Interviewer: The target is an SRPBCC family protein from Chloroflexota.

Target sequence: MVKPIVFACRQVIAKPAEEICAEIADTARWSEFNGYGILPGIASAAYETRSDSMVGSRIRVRNRDGSGHVEEIYAWEAGQQVAMKLYEFTPPLSRLADHFTEEWAFAADPRGTLVTRRFQMFARRPLTRLPLWGISQLFRRAVARHLAEMAAAANGR

Starting minibinder sequence: MEEVLRSLSPEDLEEFREMVEAYLELVEVEDEGAVIEFESPRGRYRLRRERGRVVITLREPNGVIIELPYDDESVRYAREALRLIERLL

Co-folded model of the target and the binder:
């Protein structure tokens, strides 16, 4: 009924896709997400549940401003796709958003891996989609920043 | 909404303003496939009207794709956002 706000950010990263997937699985690395503006970076992340297949794993995220959410992996195809649902948001975001989805897609590129991160932001109610569009302007910049930082790190210097 | 806008740098706020203006122009044109482009410090944005949505792309340097529905509520939100942005600039 109500369509989500959708954005995708793309970046070539000079690493094999499988190595990038291993970094996604390593929750100690999640604090490298630094946010943008008033959108907070991640302070810590930890598995509440980790499955052998990764699918169904739940990761509890605490952000630097004290907010948080859960990320649940619902697709894991190493080197091709990783997908997560973000939910159990703390206020005030819980009043605006029902859940997000995040999908990582990997394609071969002469200089490494072309990474696409696609987000869908589902509003809690039809009217809260409007504030989510504003939030998406911060969120897409935070995601693009994180990808650029990953690419810079992959280049070694 | 205003709190989010206040958190953007002047450069990012101006970029958002141009995007919102282009969106509003495209929803008034009843031509599927109409295009508006504008330059920004991050590169050239291209907005294309498709059936039921506006698709926004930024080719350089990172490649961003944004998909926005248009309906009466989205247009009203866009007009209010533009008003707030102009007050903050």
């Amino acid at each position: 009924m109500v369509k989500p706000i959708v954005f995708a950010c793309r970046q070539v990263i000079a690493k094999p896709a499988e190595e990038i997937c291993a970094e996604i699985a390593d929750t100690a690395r999640w604090s490298e997400f630094n946010g943008y503006g008033i959108l907070p970076g991640i302070a810590s992340a930890a598995y509440e549940t980790r499955s052998d297949s990764m699918v169904g794993s739940r990761i509890r995220v605490r952000n630097r401003d004290g907010s948080g959410h859960v990320e649940e992996i619902y697709a894991w195809e190493a080197g091709q796709q990783v997908a997560m649902k973000l939910y159990e948001f703390t206020p005030p975001l819980s009043r605006l958003a029902d859940h997000f989805t995040e999908e990582w897609a990997f394609a071969a590129d002469p200089r490494g891996t072309l990474v696409t991160r696609r987000f869908q932001m589902f509003a809690r109610r039809p009217l809260t989609r409007l504030p989510l569009w504003g939030i998406s302007q911060l969120f897409r910049r935070a995601v693009a920043r994180h990808l650029a930082e990953m690419a810079a790190a992959a280049n070694g210097r | 909404m205003e709190e989010v806008l206040r958190s953007l740098s002047p450069e990012d706020l101006e970029e958002f303003r141009e995007m919102v203006e282009a969106y509003l122009e495209l929803v008034e044109v009843e031509d599927e496939g109409a295009v508006i482009e504008f330059e920004s410090p991050r590169g050239r944005y291209r907005l294309r009207r498709e059936r039921g949505r506006v698709v926004i792309t930024l080719r350089e340097p990172n490649g961003v794709i944004i998909e926005l529905p248009y309906d009466d509520e989205s247009v009203r939100y866009a007009r209010e956002a533009l008003r707030l942005i102009e007050r903050l600039l």

Designer: All structures and outcomes here are computed, not measured by experiment.

Interviewer: The first trial makes the binder replacements I65P and L68V. Does this variant hold on to the target more tightly?

Designer: Seemingly not; its predicted grip loosens. Neither design has a reliable placement on the target, so contacts cannot explain it. Both positions lie in the binder's fourth strand, where proline would remove a backbone hydrogen-bond donor. The starting design remains the template, meaning the best so far.

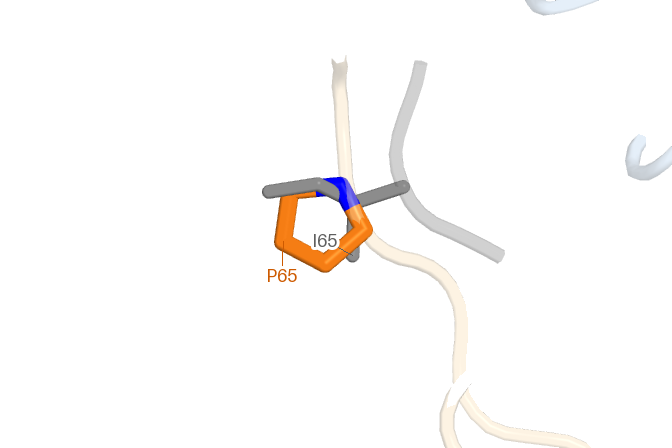
The I65P site with the binders superimposed and no target residue near enough to draw; close-ups show old side chains in gray, new ones in orange and target residues in blue. These views use one predicted model apiece and draw its polar contacts as dashes; the discussion ignores those that don't recur across predictions.

Interviewer: Should F16Y with Y77D be considered a gain-of-binding variant?

Designer: No, it is predicted to lose binding. These replacements add a hydroxyl in the binder's second helix and swap a ring for a charge in its third. Again, neither design docks convincingly, so the cause is unclear.

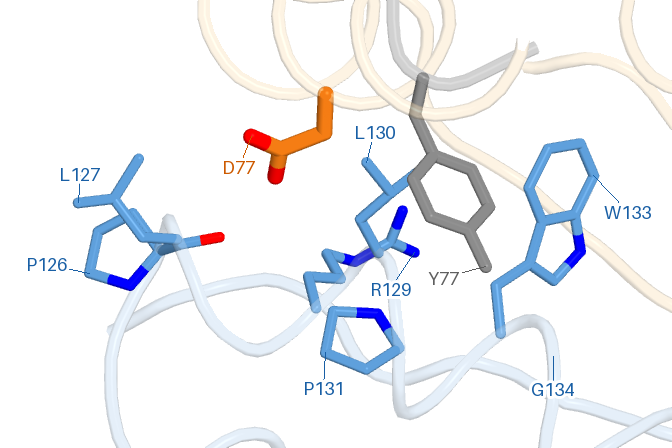
Y77D near the target's Arg129, Leu130 and Trp133.

Interviewer: What's the binding verdict on F16H, L68E and V75A together?

Designer: Favorable: much stronger predicted binding, and this becomes the template. A credible complex now appears. The binder's His16 rests against the target's Gln137, while its Ala75 makes no consistent contact. The binder's Glu68 lies against the target's Phe7 and Arg140, hydrogen-bonds to Gln137 and forms a salt bridge with Arg140. Leucine could make neither polar bond, so glutamate is a plausible contributor, though no replacement is isolated.

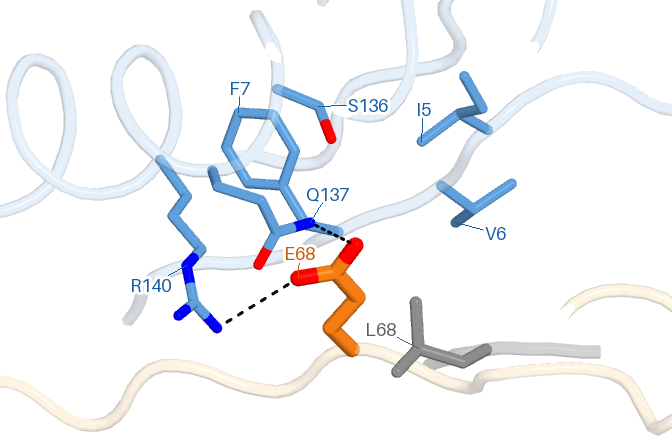
L68E with the target's Phe7, Gln137 and Arg140, the old binder overlaid on the new pose.

Interviewer: Do L8F, G63A and Y77W make this a better binder?

Designer: No, a far worse one in the prediction, and the binder shifts position. Its Phe8 reaches the target's Gln137 and Leu138, and its Ala63 pairs backbones with the target's Arg10. But where the binder's Tyr77 covered the target's Arg129, Leu130 and Trp133, tryptophan keeps only Leu130. The binder's Val64 also trades the target's Gln11, Ala144 and Ala148 for Cys9. The new contacts apparently fail to compensate.

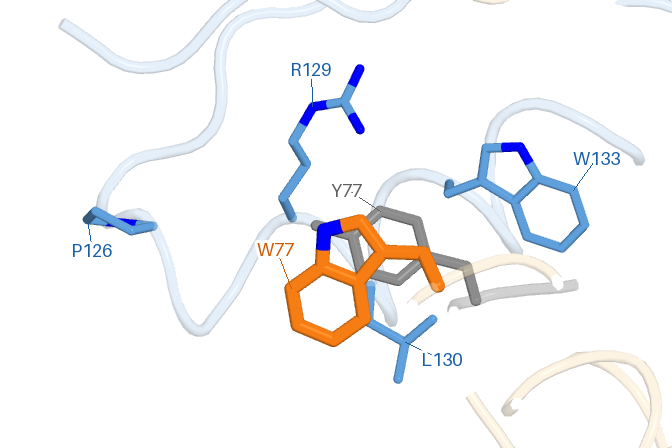
Y77W beside the target's Arg129, Leu130 and Trp133.

Interviewer: What is the net effect on binding when the template takes E15V, I66E and Y77V?

Designer: A large predicted loss, with no dependable pose left. The binder's Glu15 only grazed the target's Arg141, but its Ile66 nestled against the target's Cys9, Arg140 and Ala144. A charge in that partly nonpolar spot could be costly, as could losing the ring of the binder's Tyr77.

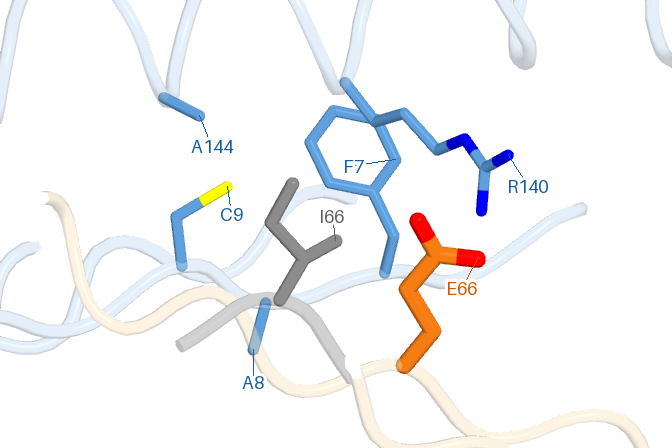
I66E overlaid on the earlier pose, near the target's Cys9, Arg140 and Ala144.

Interviewer: Describe how the variant with E15K, E67K and Y77F binds compared with the template.

Designer: It is expected to bind much more weakly, and its placement becomes uncertain. The binder's Glu67 paired backbones with the target's Ala8 and formed a salt bridge with the target's Arg10. The new lysines would bring positive charge near the target's Arg10 and Arg141, which may repel them. The binder's Tyr77 also loses its hydroxyl, and these effects cannot be separated.

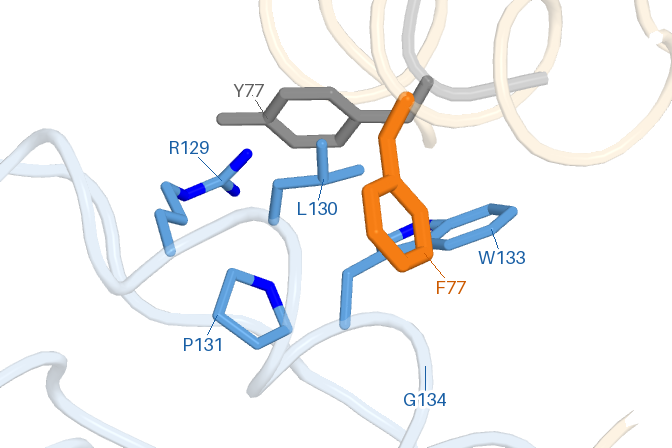
Y77F overlaid on the earlier pose, beside the target's Arg129, Leu130 and Trp133.

Interviewer: Does the I66F variant hold on more tightly?

Designer: Seemingly not; its modelled grip loosens greatly. Like isoleucine, the ring touches the target's Cys9 and Arg140, but it exchanges Ala144 for Phe7. The binder's Tyr70 also loses its hydrogen bond to the target's Gln137. Both side chains are hydrophobic, so I infer that size and shape matter here.

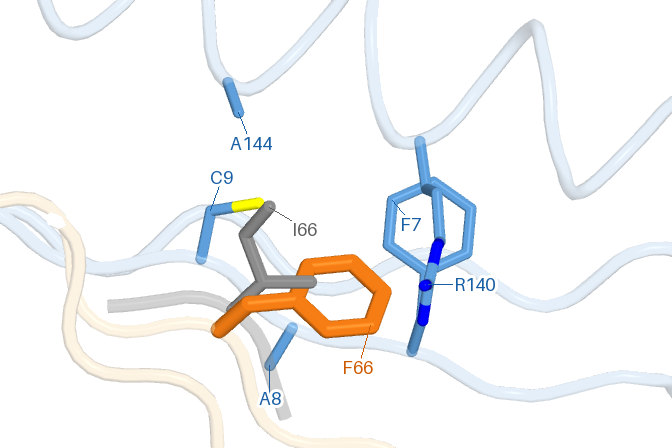
I66F among the target's Phe7, Cys9, Arg140 and Ala144.

Interviewer: Should A78F be considered a gain-of-binding variant?

Designer: Yes, it gains predicted binding and becomes the template. Alanine in the binder's third helix hardly reached the target's Trp133, whereas phenylalanine sits against it, probably covering more of that broad ring. The binder also gains contacts elsewhere: its Tyr70 hydrogen-bonds to the target's Trp133, its Glu80 meets the target's Leu130, and its Asn62 meets the target's Ala148.

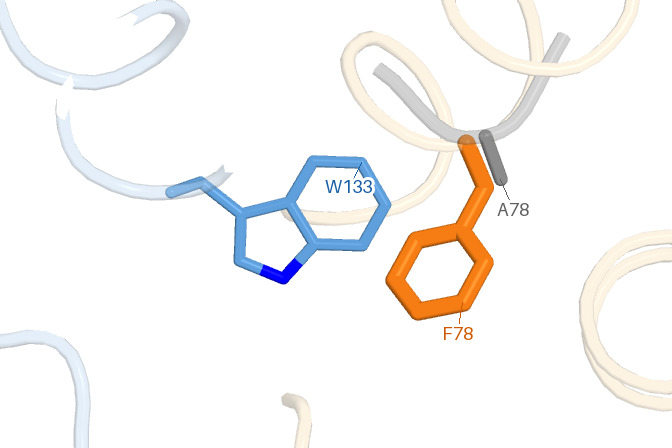
A78F beside the target's Trp133.

Interviewer: What's the binding verdict on I66F with Y70H?

Designer: Unfavorable: far weaker predicted binding, without a trustworthy pose. The binder's Tyr70 lay against the target's Trp133 and hydrogen-bonded to both it and Gln137, which the shorter histidine may not manage. However, I66F was already damaging alone, so histidine's share is unknown.

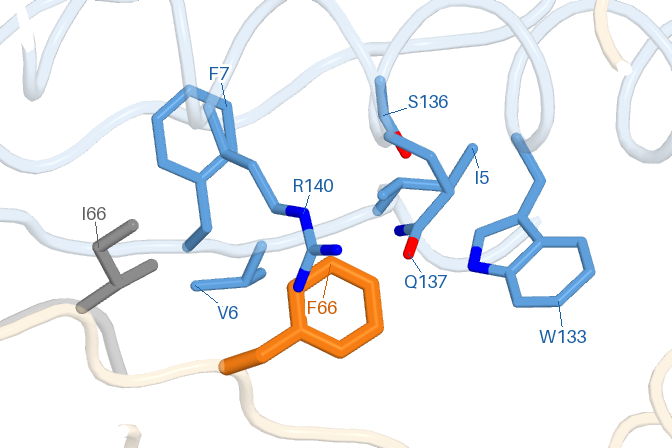
I66F overlaid on the earlier pose, with the target's Phe7, Gln137 and Arg140.

Interviewer: Do E15Q and I65L make this a better binder?

Designer: No, it is predicted to be about the same, so the template stays. The binder's Glu15 has a salt bridge with the target's Arg141 in this template, and glutamine only brushes that residue, suggesting the bridge is dispensable. The binder's Leu65 keeps isoleucine's contact and backbone hydrogen bond with the target's Arg10.

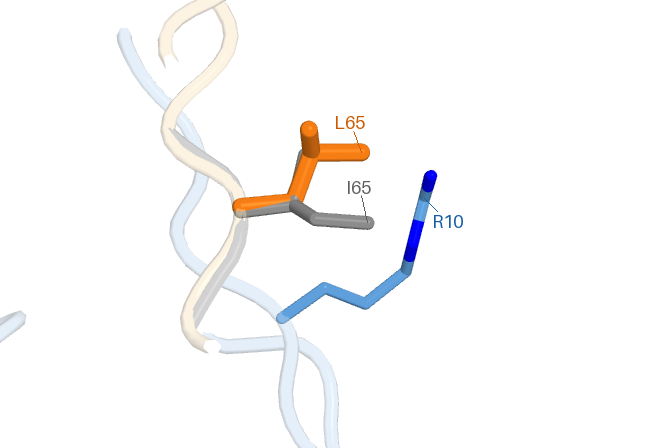
I65L next to the target's Arg10.

Interviewer: What is the net effect of H16F and V64N?

Designer: A net gain in computed binding, making this the template. Restoring the binder's Phe16 adds the target's Trp133 to the existing Gln137 contact. The binder's Val64 leaned on the target's Gln11, Ala144 and Ala148; asparagine's amide instead hydrogen-bonds to Gln11 and the backbone of Ala144. The binder's Asp12 and Tyr45 gain hydrogen bonds to the target's Tyr36 and Arg140 respectively, though the binder's Ile66 leaves Arg140. Either replacement could be responsible.

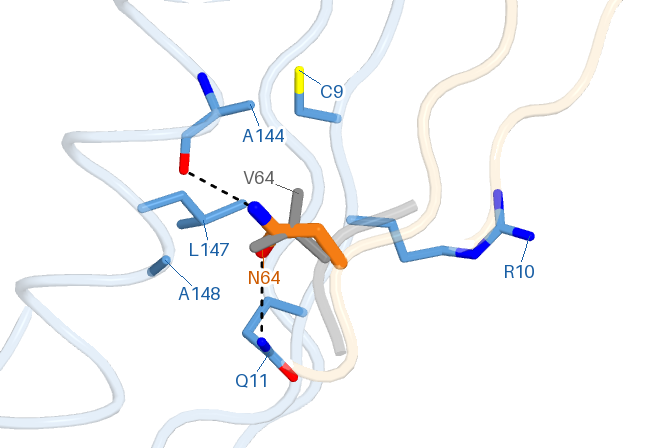
V64N near the target's Gln11, Ala144 and Ala148.

Interviewer: Describe how the F16W variant binds compared with the template.

Designer: It binds far more weakly in the model. Tryptophan keeps the contact with the target's Gln137 but loses Trp133. The binder's Tyr77 also comes off that target tryptophan, and its Asp12 loses the bond to the target's Tyr36. Despite new contacts elsewhere, the double ring seems too bulky to fit well.

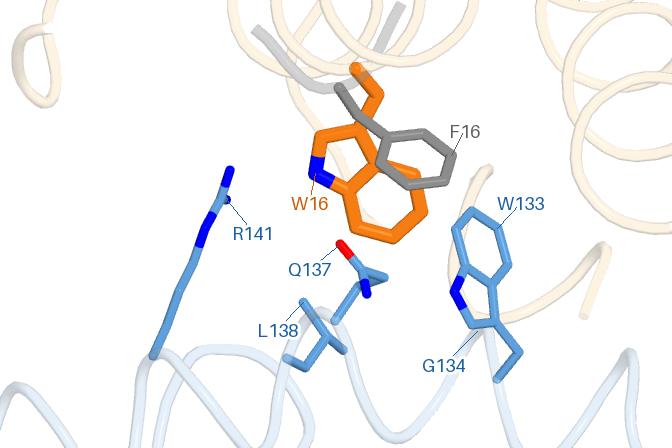
F16W near the target's Trp133, Gln137 and Arg141.

Interviewer: Does the F16V variant hold on more tightly?

Designer: Seemingly not; its predicted grip stays similar, and the template is kept. Valine retains the target's Trp133 but gives up Gln137. The binder's Tyr70 loses its bond to the target's Gln137, and its Tyr77 leaves the target's Trp133. New contacts from the binder's Met1, Leu8 and Asp12 may offset that. This position apparently tolerates shrinking better than growing.

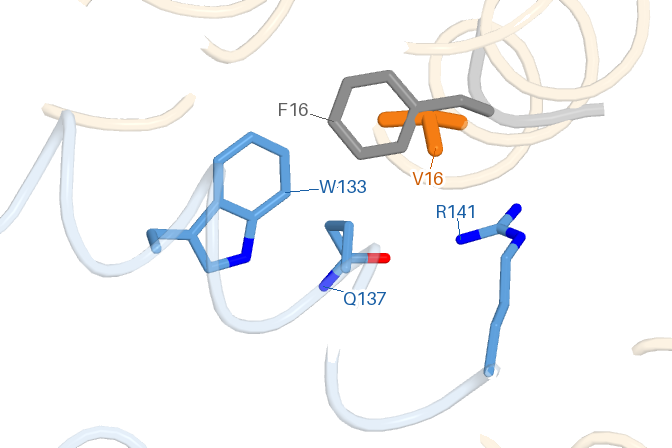
F16V near the target's Trp133, Gln137 and Arg141.

Interviewer: Should F16W with N62S and E67S be considered a gain-of-binding variant?

Designer: No, it loses a great deal of predicted binding, and the pose moves. The binder's Trp16 only skims the target's Trp133 and Gly134. The binder's Asn62 and Glu67 made backbone hydrogen bonds to the target's Gln11 and Ala8, while neither serine keeps a lasting contact. Serine can make such bonds too, so their loss may reflect the shift. F16W alone was already harmful.

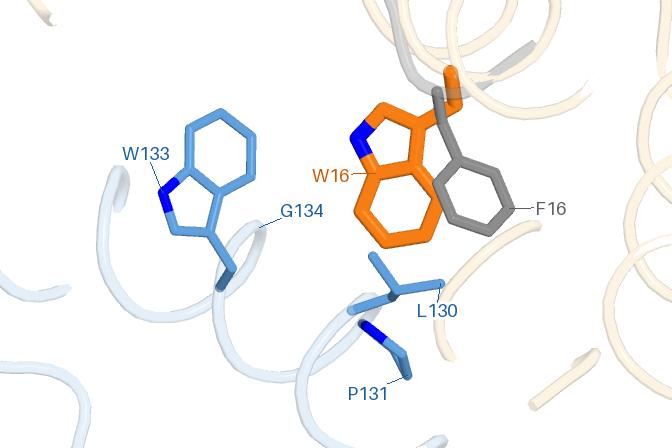
F16W near the target's Trp133 and Gly134, the old binder overlaid on the new pose.

Interviewer: What's the binding verdict on R42A?

Designer: Unfavorable: much weaker predicted binding, with no reliable docking. The binder's Arg42, in a loop, sat close to the target's Arg141, so removing a like charge might look helpful. But it also pressed against that arginine and hydrogen-bonded to the target's Tyr36. Those interactions, which alanine is too short to supply, seem to outweigh any repulsion.

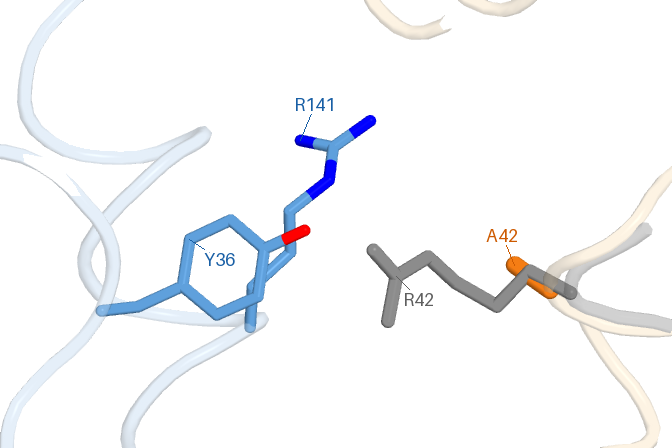
R42A overlaid on the earlier pose, near the target's Tyr36 and Arg141.

Interviewer: Do E67K and E68S make this a better binder?

Designer: No, a much worse one by prediction, with no convincing pose. The binder's Glu67 paired backbones with the target's Ala8, and its Glu68 bonded to the target's Gln137 and Arg140. Serine cannot keep the salt bridge, and lysine adds positive charge near the target's Arg10. Both plausibly hurt, but neither is tested alone.

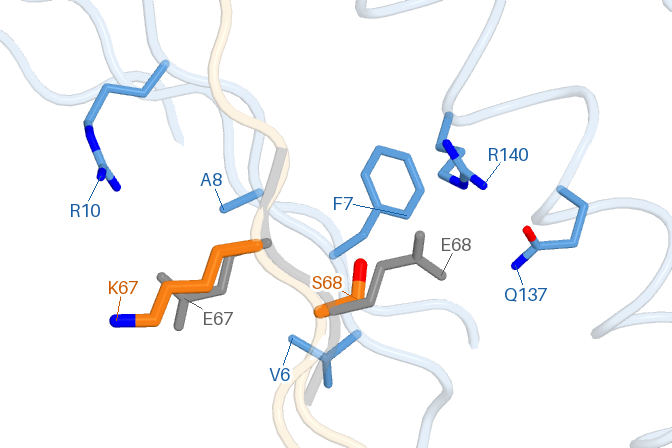
E68S and E67K overlaid on the earlier pose, with the target's Ala8, Arg10, Gln137 and Arg140.

Interviewer: Which design is best overall?

Designer: The template from the H16F and V64N trial. It is predicted to bind far better than the start, with a confidently modelled interface. It carries V64N, L68E, V75A and A78F, with position 16 back to phenylalanine.

Final sequence: MEEVLRSLSPEDLEEFREMVEAYLELVEVEDEGAVIEFESPRGRYRLRRERGRVVITLREPNGNIIEEPYDDESARYFREALRLIERLL

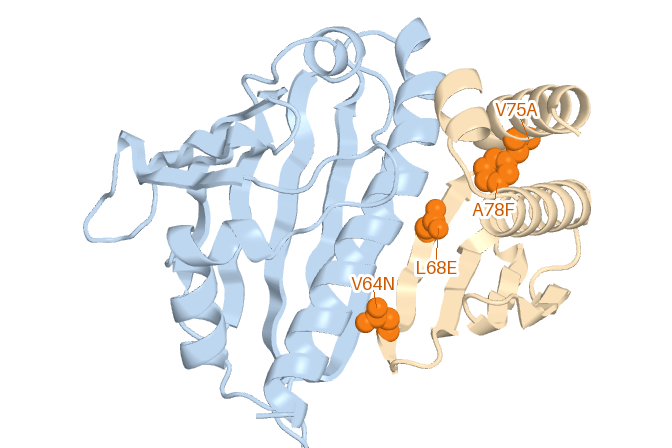
The final complex, with the target in pale blue, the binder in pale orange and side chains differing from the start as orange spheres.

Interviewer: What does this target want from a binder?

Designer: The predictions favor a binder strand that pairs backbones with the target's Ala8 and Arg10, through binder positions 67 and 65. Along it, they favor Asn64 for hydrogen bonding, a compact hydrophobic Ile66, Glu67 near the target's Arg10, and Glu68 against the target's Gln137 and Arg140.

They also favor surrounding the target's Trp133 with the binder's aromatic Tyr70, Tyr77 and Phe78, plus phenylalanine or valine at 16, and keeping the binder's Arg42 by the target's Tyr36 and Arg141.

The clearest things to avoid in the binder are tryptophan at 16, phenylalanine at 66 and alanine at 42, each harmful alone in the models. Lysine at 67 and replacing Tyr77 also look unfavorable, though that evidence, like the case for Asn64, Glu68 and Tyr70, comes from combined replacements.